# Designing a minibinder against a DUF3806 domain-containing protein

This site asks a binder to handle oily and polar chemistry side by side. On the target, a DUF3806 domain-containing protein from the Parcubacteria group, aliphatic and aromatic side chains share a mostly helical surface with a lysine, a glutamate and several hydrogen-bonding groups. Covering nonpolar surface is generally favorable, but polar groups that lose their water need new partners.

Target sequence: MEQNQFRQYAQNQFRQYAQIHIDITKKSFGIDLGFDEKSILKLDDLIQEAWPDQPPTQIDNVILLFGSFLGEAIKQTLGGEWVQTEQGWGIKIGDATLMVFTKIKKRLLNGIEGSISYYYQITKGMLKNNFKDIIK

Starting minibinder, 73 residues: SQEEINQALIAELRPILEGLIKKYSGNSDDEVLEIVQKAAYDFIDEHQADPDLKDRLIKLGQRLFFRYLVSKV

Backbone model:
Amino acid sequence: MEQNQFRQYAQNQFRQYAQIHIDITKKSFGIDLGFDEKSILKLDDLIQEAWPDQPPTQIDNVILLFGSFLGEAIKQTLGGEWVQTEQGWGIKIGDATLMVFTKIKKRLLNGIEGSISYYYQITKGMLKNNFKDIIK
Amino acid sequence: SQEEINQALIAELRPILEGLIKKYSGNSDDEVLEIVQKAAYDFIDEHQADPDLKDRLIKLGQRLFFRYLVSKV
């Protein structure tokens, strides 16, 4: 399988898992998630609501669903593309690669010190600074 | 007795939880219903005097249903 075809296959899988995350969240909490900033900023509260006292026992499923959603939402709000690295899959934007599955794992294990909202806002701010440098 | 008050409260809240599960799953899922009911009994025993008990039981049901669906991925 060519590298480009493998990336397209993986991208399709991540989009499907992101949609499952949207569907499950709607079915359970009645919350409408989309691939937008507002929804990214809800992820910390959603994790806190679902697992208030301790991390999930099936942590890999949670990482897959939330990480796929986060990556797809970042791609549609900040740009970039899914890439595979030795450290796993992430979203490449310019020279930065956002390791979204690792970020979800850190949030699940470290609580508010691993805030997803903070990660997104810092990332967005760094990209603005890079665009400002380019315009000069 | 306290046990009788607890059973009456559970009987009052059970249809609310079952309705929530049925609404979002389509049909009763016996596995999900059993998990939620068991957790609801335990939660009621721990928080009998809580004035927000009904709302907290609904949130517990939503939480357990979400966890169940995630586990089936």
């Amino acid at each position: 399988m060519e590298q480009n075809q493998f990336r397209q296959y993986a991208q399709n899988q991540f989009r499907q898992y992101a949609q499952i995350h949207i569907d499950i969240t709607k079915k359970s909490f009645g919350i409408d998630l989309g691939f937008d900033e507002k929804s990214i900023l809800k992820l910390d509260d959603l994790i806190q609501e679902a697992w208030p006292d301790q991390p999930p026992t099936q942590i890999d499923n949670v990482i897959l669903l939330f990480g796929s959603f986060l990556g797809e939402a970042i791609k549609q709000t900040l740009g970039g593309e899914w890439v595979q690295t030795e450290q796993g899959w992430g979203i490449k934007i310019g020279d930065a690669t956002l390791m979204v599955f690792t970020k979800i794992k850190k949030r699940l294990l470290n609580g508010i010190e691993g805030s997803i909202s903070y990660y997104y806002q810092i990332t967005k701010g760094m990209l603005k600074n890079n665009f400002k440098d380019i315009i000069k | 007795s306290q046990e009788e008050i607890n059973q009456a409260l559970i009987a009052e809240l059970r249809p609310i939880l079952e309705g929530l599960i049925k609404k979002y799953s389509g049909n009763s899922d016996d596995e999900v219903l059993e998990i939620v009911q068991k957790a609801a009994y335990d939660f009621i025993d721990e928080h009998q005097a809580d004035p927000d008990l009904k709302d907290r039981l609904i949130k517990l049901g939503q939480r357990l249903f979400f966890r169940y669906l995630v586990s089936k991925v």

All structures and outcomes here come from a structural model and remain plausible predictions, untested by experiment.

The starting binder meets the target mainly through its third helix. Each variant is made from the working design, the best so far, and its substitutions carry forward only if it is superior. Substitutions always refer to binder residues.

## 1. Q62->I/F66->E

In helix 3, binder Q62 touches target F29, while binder F66 sits among target I24, T25, S28, F29, A50, W51 and the target's own F66. The variant is far inferior by the score. It has no reliable placement, plausibly because a carboxylate is costly to bury in this largely nonpolar pocket, though the isoleucine may contribute.

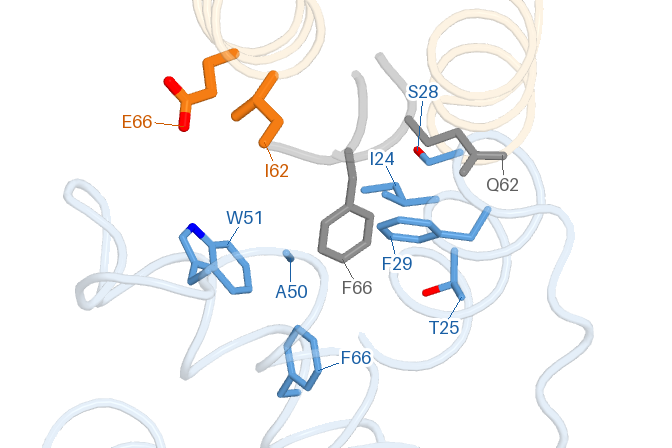
Q62->I/F66->E laid onto the earlier pose near target F29 and W51, with old side chains gray, new ones orange and target residues blue. Each close-up shows one of several predicted models, with close polar atoms joined by dashes; the text goes by what most predictions agree on, which may be fewer bonds.

## 2. R63->E/F66->E

Binder R63 forms a salt bridge with target E49, hydrogen-bonds to its backbone and lies against target A50 and P52; binder F66 fills the neighboring pocket. By the score, this pair is far inferior. No dependable pose emerges. Charge reversal probably sets up repulsion from target E49, on top of any cost of burying glutamate.

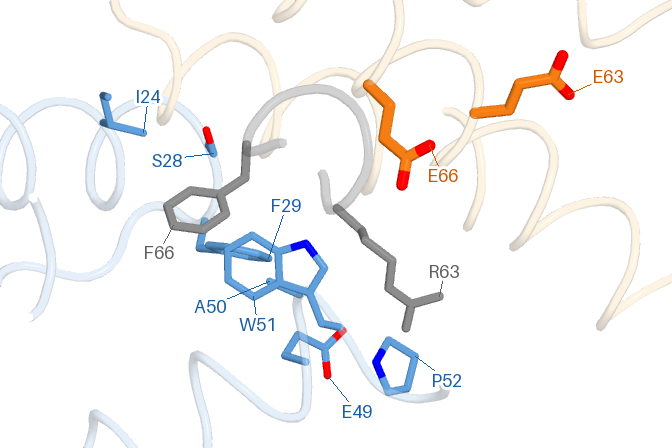
R63->E/F66->E laid onto the earlier pose near target F29, E49 and W51.

## 3. R67->E/V70->P

Further along helix 3, R67 hydrogen-bonds to the target A50 backbone and touches target W51. Binder V70 contacts target N61, V62 and L65, and its backbone hydrogen-bonds to N61. The result is far inferior by the score, and its position is uncertain. Glutamate cannot donate arginine's hydrogen bond and proline tends to distort helices, so either could be responsible.

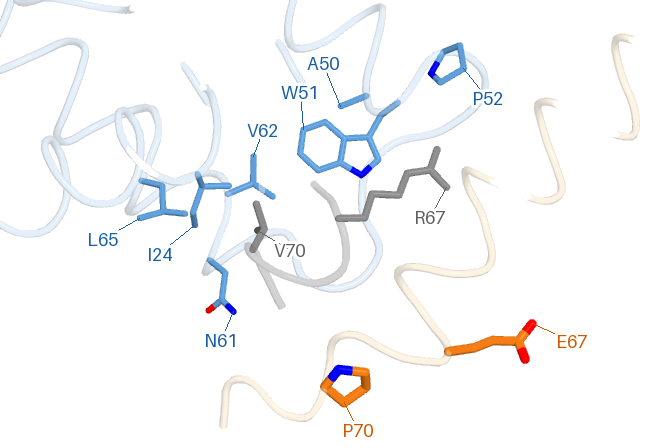
R67->E/V70->P laid onto the earlier pose near target A50, W51, N61 and L65.

## 4. F65->P/V73->F

Binder F65 rests against target K27 and S28, and the terminal V73 against target Y17 and L65. The score marks this variant as far inferior. The model cannot place it with confidence. Proline may disrupt the contact helix, and the larger terminal residue may fit poorly.

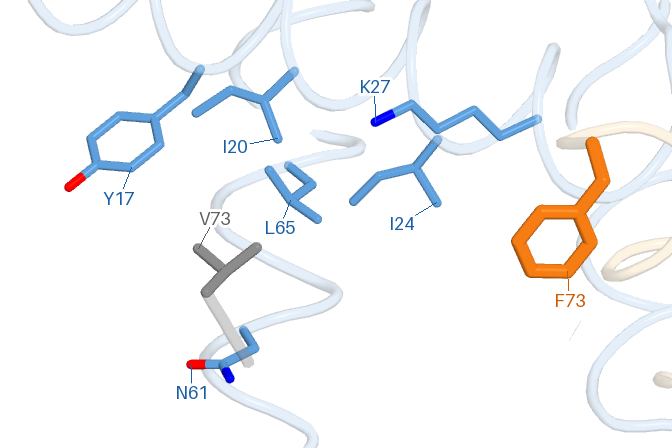
V73->F laid onto the earlier pose near target Y17, I20 and L65.

## 5. Q62->F/R67->K

Binder Q62 lies against target F29, and R67 reaches the target's A50 backbone and W51. The variant proves far inferior by the score, with no trustworthy pose. Lysine preserves the charge, so the loss may reflect its different hydrogen-bonding geometry, crowding by the new ring, or both.

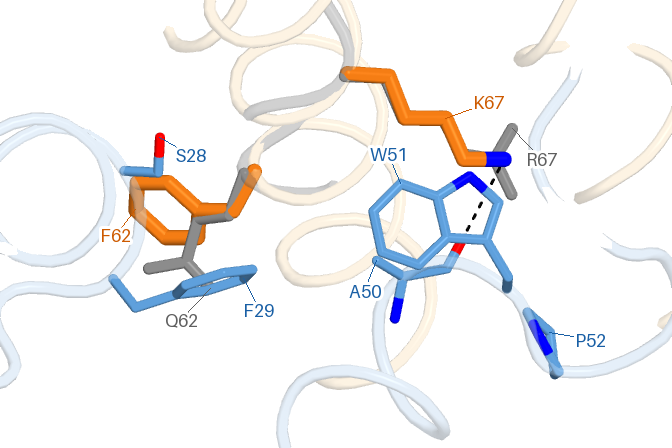
Q62->F/R67->K with target F29, A50 and W51.

## 6. F66->N/R67->V

Binder F66 occupies the pocket lined by target I24, F29 and W51, while its neighbor R67 bonds to the target A50 backbone. This variant is far superior by the score and becomes the working design.

Binder N66 hydrogen-bonds to target S28 and touches target F29, while V67 only grazes target W51. Binder V73 gains contact with target N61, but Y24 loses target K27 and V70 loses target V62. A small neutral amide plausibly suits the serine at the pocket's rim. Still, these contacts do not explain so large a gain, and neither substitution can be credited alone.

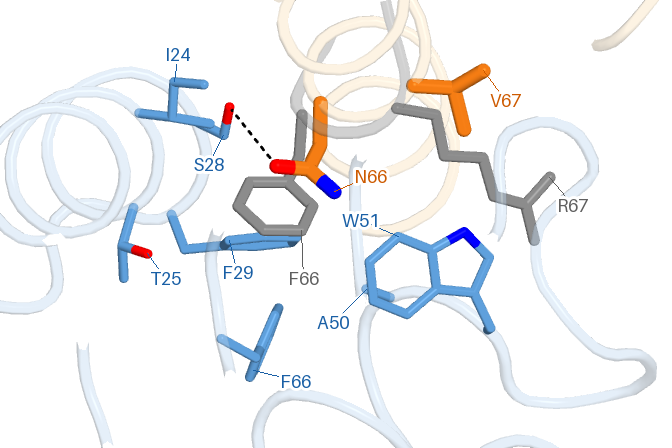
F66->N/R67->V with target S28, F29, A50 and W51.

## 7. K59->N/N66->Q

In the new working design, K59 of helix 3 touches target E49, and N66 bonds to target S28. By the score, the variant is far inferior. Binder N59 makes no lasting contact, and Q66 keeps target F29 but loses the hydrogen bond. Elsewhere, binder Q62 gains target S28, S71 gains a backbone hydrogen bond with target Q58, and V73 loses target N61. Shortening one side chain and lengthening the other may shift how the helix sits.

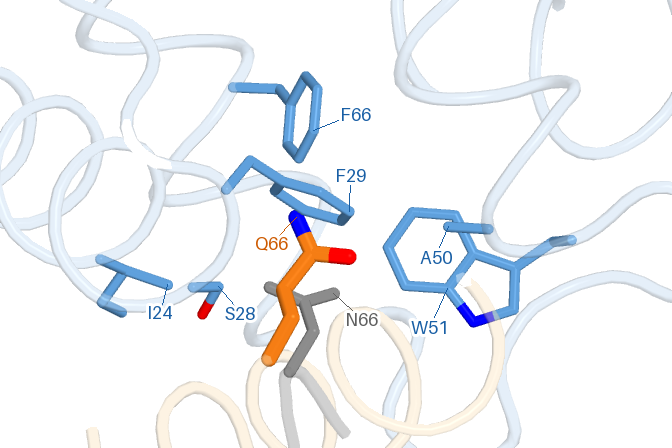
N66->Q with target S28, F29 and W51.

## 8. N66->D/V73->G

Binder N66 contacts target S28 and F29, and V73 covers target Y17, N61 and L65. This pair is inferior by the score. The binder adopts a different pose, with D66 against target I122 and M126 and the G73 backbone bonded to target K106. Adding charge at the pocket and removing a nonpolar side chain probably make the original site less attractive.

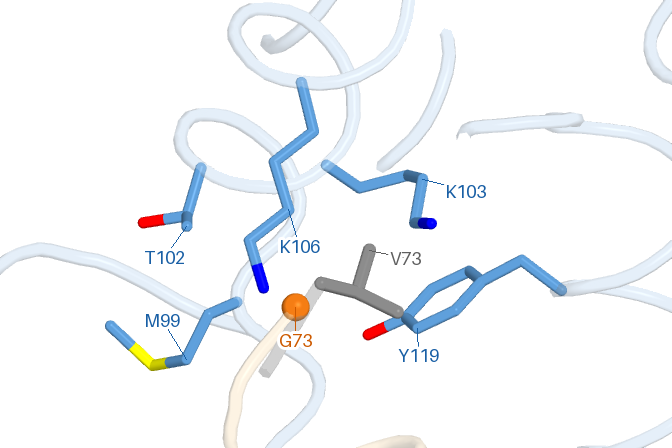
V73->G with the old binder laid onto the new pose, near target K103, K106 and Y119.

## 9. F65->Y/L69->I

Binder F65 touches target K27 and S28; one turn later, L69 touches target I24 and K27. The variant comes out far inferior by the score and lacks a convincing pose. Both substitutions are chemically modest, but the added hydroxyl may lack a partner, and beta-branched isoleucine may fit this helical position less well than leucine.

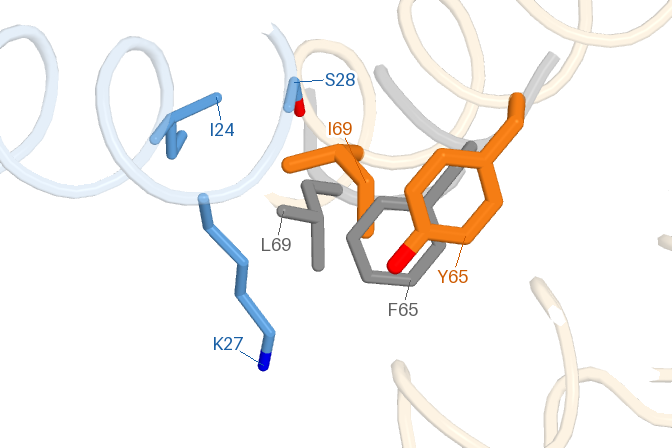
F65->Y/L69->I with target I24, K27 and S28.

## 10. D30->L/V67->F

From helix 2, binder D30 forms a salt bridge with target K27, while V67 just brushes target W51. The score rates the variant far inferior. Its placement is unresolved. Leucine cannot pair with the lysine's charge, and phenylalanine may crowd the tryptophan; either could account for the loss.

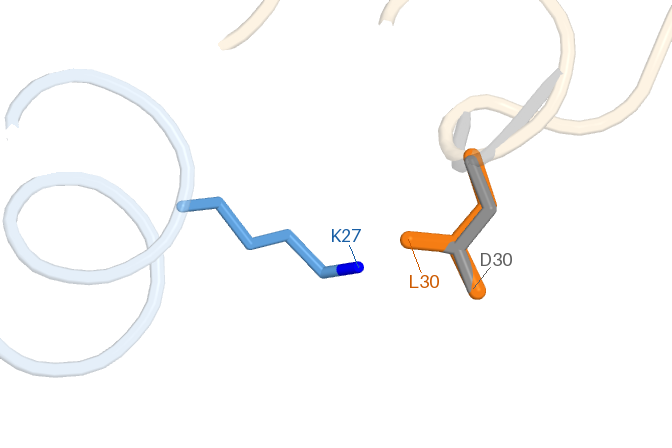
D30->L laid onto the earlier pose beside target K27.

## 11. D30->S/L69->E

Binder D30 and L69 both meet target K27, one by charge and one by packing, and L69 also touches target I24. Replacing them gives a far inferior design by the score, with no credible pose. Although glutamate could in principle pair with the lysine, it probably makes a poor cover for the target isoleucine, and serine gives up the existing salt bridge.

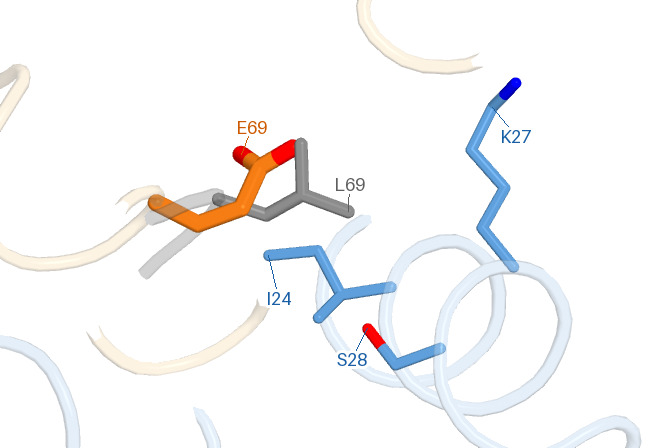
L69->E laid onto the earlier pose near target I24, K27 and S28.

## 12. D52->E/N66->F

Binder D52, early in helix 3, has no persistent target contact, while N66 sits by target S28 and F29. The variant is roughly level by the score, so neither substitution is kept. Phenylalanine refills the pocket, binder V67 settles against target W51, and V70 regains target V62, while L69 loses target K27. Nonpolar burial and a polar contact at the rim seem to be comparable options.

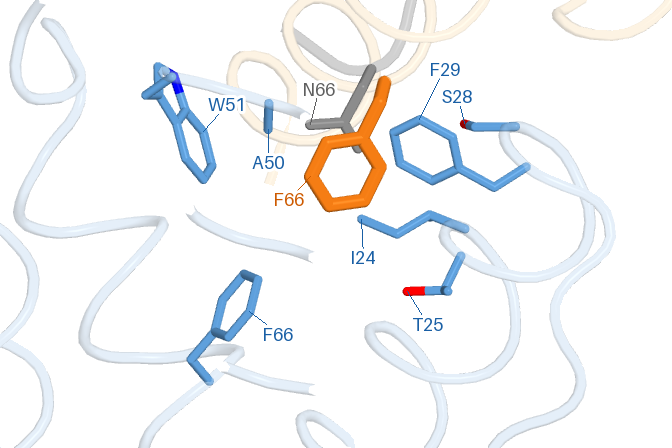
N66->F with target I24, S28, F29 and W51.

## 13. D30->L/R63->K

Binder D30 pairs with target K27, and R63 bonds to the target E49 backbone while touching target A50 and P52. By the score, the outcome is far inferior. The model finds no firm placement. The lost salt bridge may matter, as may lysine's inability to reproduce arginine's flat hydrogen-bonding group.

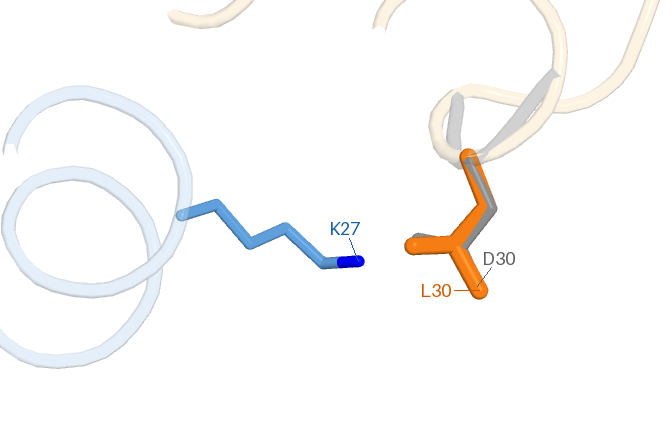
D30->L laid onto the earlier pose beside target K27.

## 14. N66->F/V70->I

Binder N66 bonds to target S28, and V70 touches target I24 and L65, with a backbone hydrogen bond to target N61. The score is about unchanged, and the working design stays. Binder F66 enters the pocket, and I70 keeps the backbone bond while contacting target W51, N61, V62 and L65. Binder Q62 gains target S28 and V67 gains target W51, but V73 loses target N61. Extra nonpolar bulk here apparently brings no net benefit.

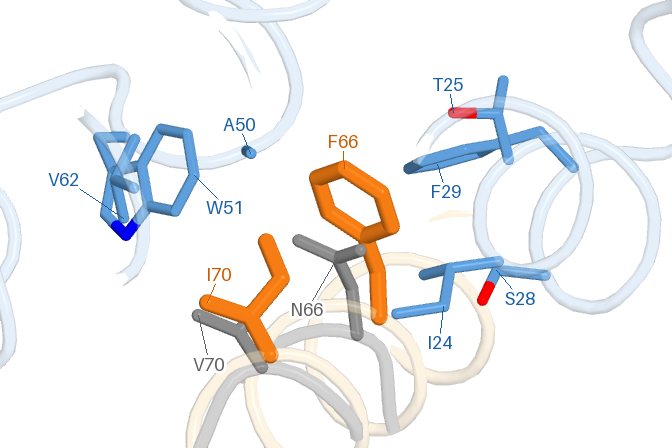
N66->F/V70->I with target I24, F29, W51 and V62.

## 15. K59->S/L69->E

Binder K59 lies against target E49, and L69 against target I24 and K27. This combination is far inferior by the score and cannot be placed reliably. It shares L69->E with variant 11, which suggests that negative charge is unwelcome there, although neither variant isolates that substitution.

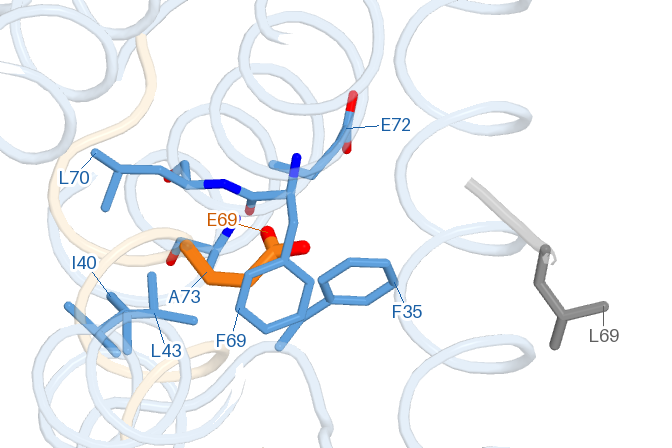
L69->E laid onto the earlier pose, with target F35, L43, F69 and E72 among the residues drawn.

## 16. L9->K/V67->R

Binder L9, in helix 1, has no stable contact with the target, and V67 only skims target W51. The variant is superior by the score, and both substitutions enter the working design.

Binder R67 again hydrogen-bonds to the target A50 backbone, and R63 regains its salt bridge with target E49, while N66 loses its bond to target S28. Arginine's long reach and hydrogen-bond donors probably suit this backbone carbonyl near an acidic residue. Binder K9 makes no lasting contact, but an indirect contribution cannot be excluded.

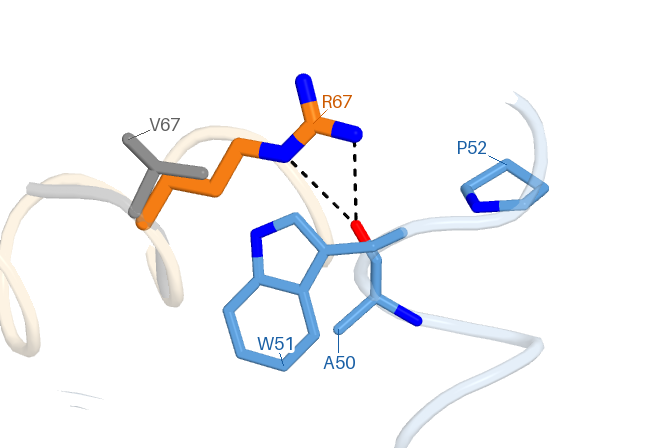
V67->R with target A50, W51 and P52.

## 17. L33->N/R63->E

Binder L33, in helix 2, lightly touches target K27, while R63 engages both the side chain and backbone of target E49. The score shows a far inferior variant, and its pose is uncertain. As in variant 2, repulsion between glutamates is a likely cause, though asparagine may also unsettle helix 2.

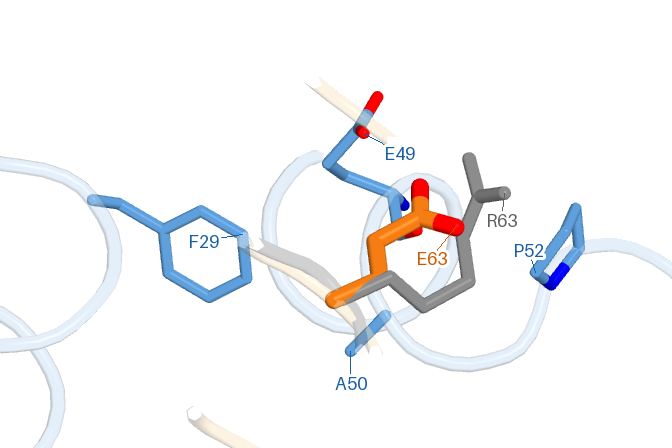
R63->E laid onto the earlier pose near target E49, A50 and P52.

## 18. R67->H/S71->N

Binder R67 bonds to the target A50 backbone, and S71 makes only glancing contact with target Q58 and N61. The pair is far inferior by the score, leaving no well-defined complex. Histidine is probably too short to keep the bond, but valine was tolerated without it, so ring shape or the new asparagine may also matter.

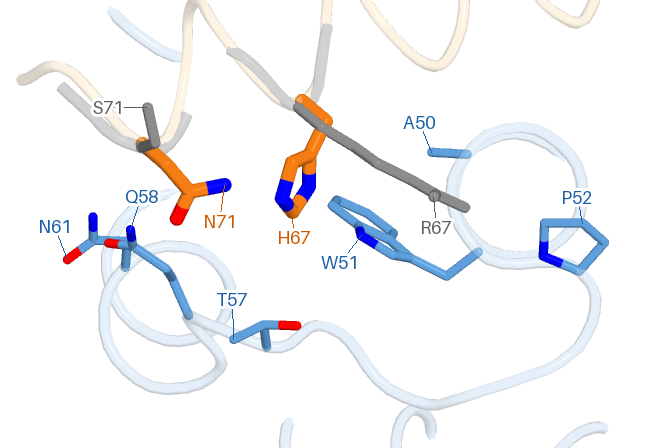
R67->H/S71->N with target A50, W51, Q58 and N61.

## The final design and what the target wants

The best design is variant 16: SQEEINQAKIAELRPILEGLIKKYSGNSDDEVLEIVQKAAYDFIDEHQADPDLKDRLIKLGQRLFNRYLVSKV

It is far superior to the start by the score, and its interface is confidently predicted. Because position 67 returns to arginine, the net change is just L9->K/F66->N. The contacts do not fully explain the gain, since K9 has no steady target partner and phenylalanine does about as well as asparagine in variants 12 and 14.

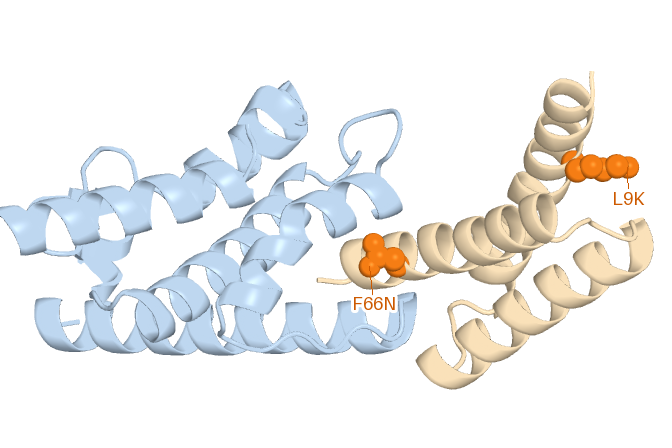
The final complex, with the target pale blue, the binder pale orange and side chains that differ from the start as orange spheres.

The predictions favor an interface carried by binder helix 3. On its polar side, they favor arginine at 63 for target E49 and arginine at 67 for the target A50 backbone, with valine also workable at 67. The best design also keeps binder K59 beside target E49, Q62 against target F29, and D30 of helix 2 paired with target K27. Binder position 66 accepts either asparagine at the pocket's rim or phenylalanine within it. Nonpolar binder residues F65, L69, V70 and V73 cover the surface running from target K27 and I24 to L65 and Y17.

The predictions disfavor acidic residues at binder positions 63, 66, 67 and 69, proline in helix 3, and loss of D30. Even conservative changes, such as lysine for either arginine or glutamine for N66, appear in far inferior variants. Because every substitution is tested with a partner, these warnings are strongest where the same pattern recurs.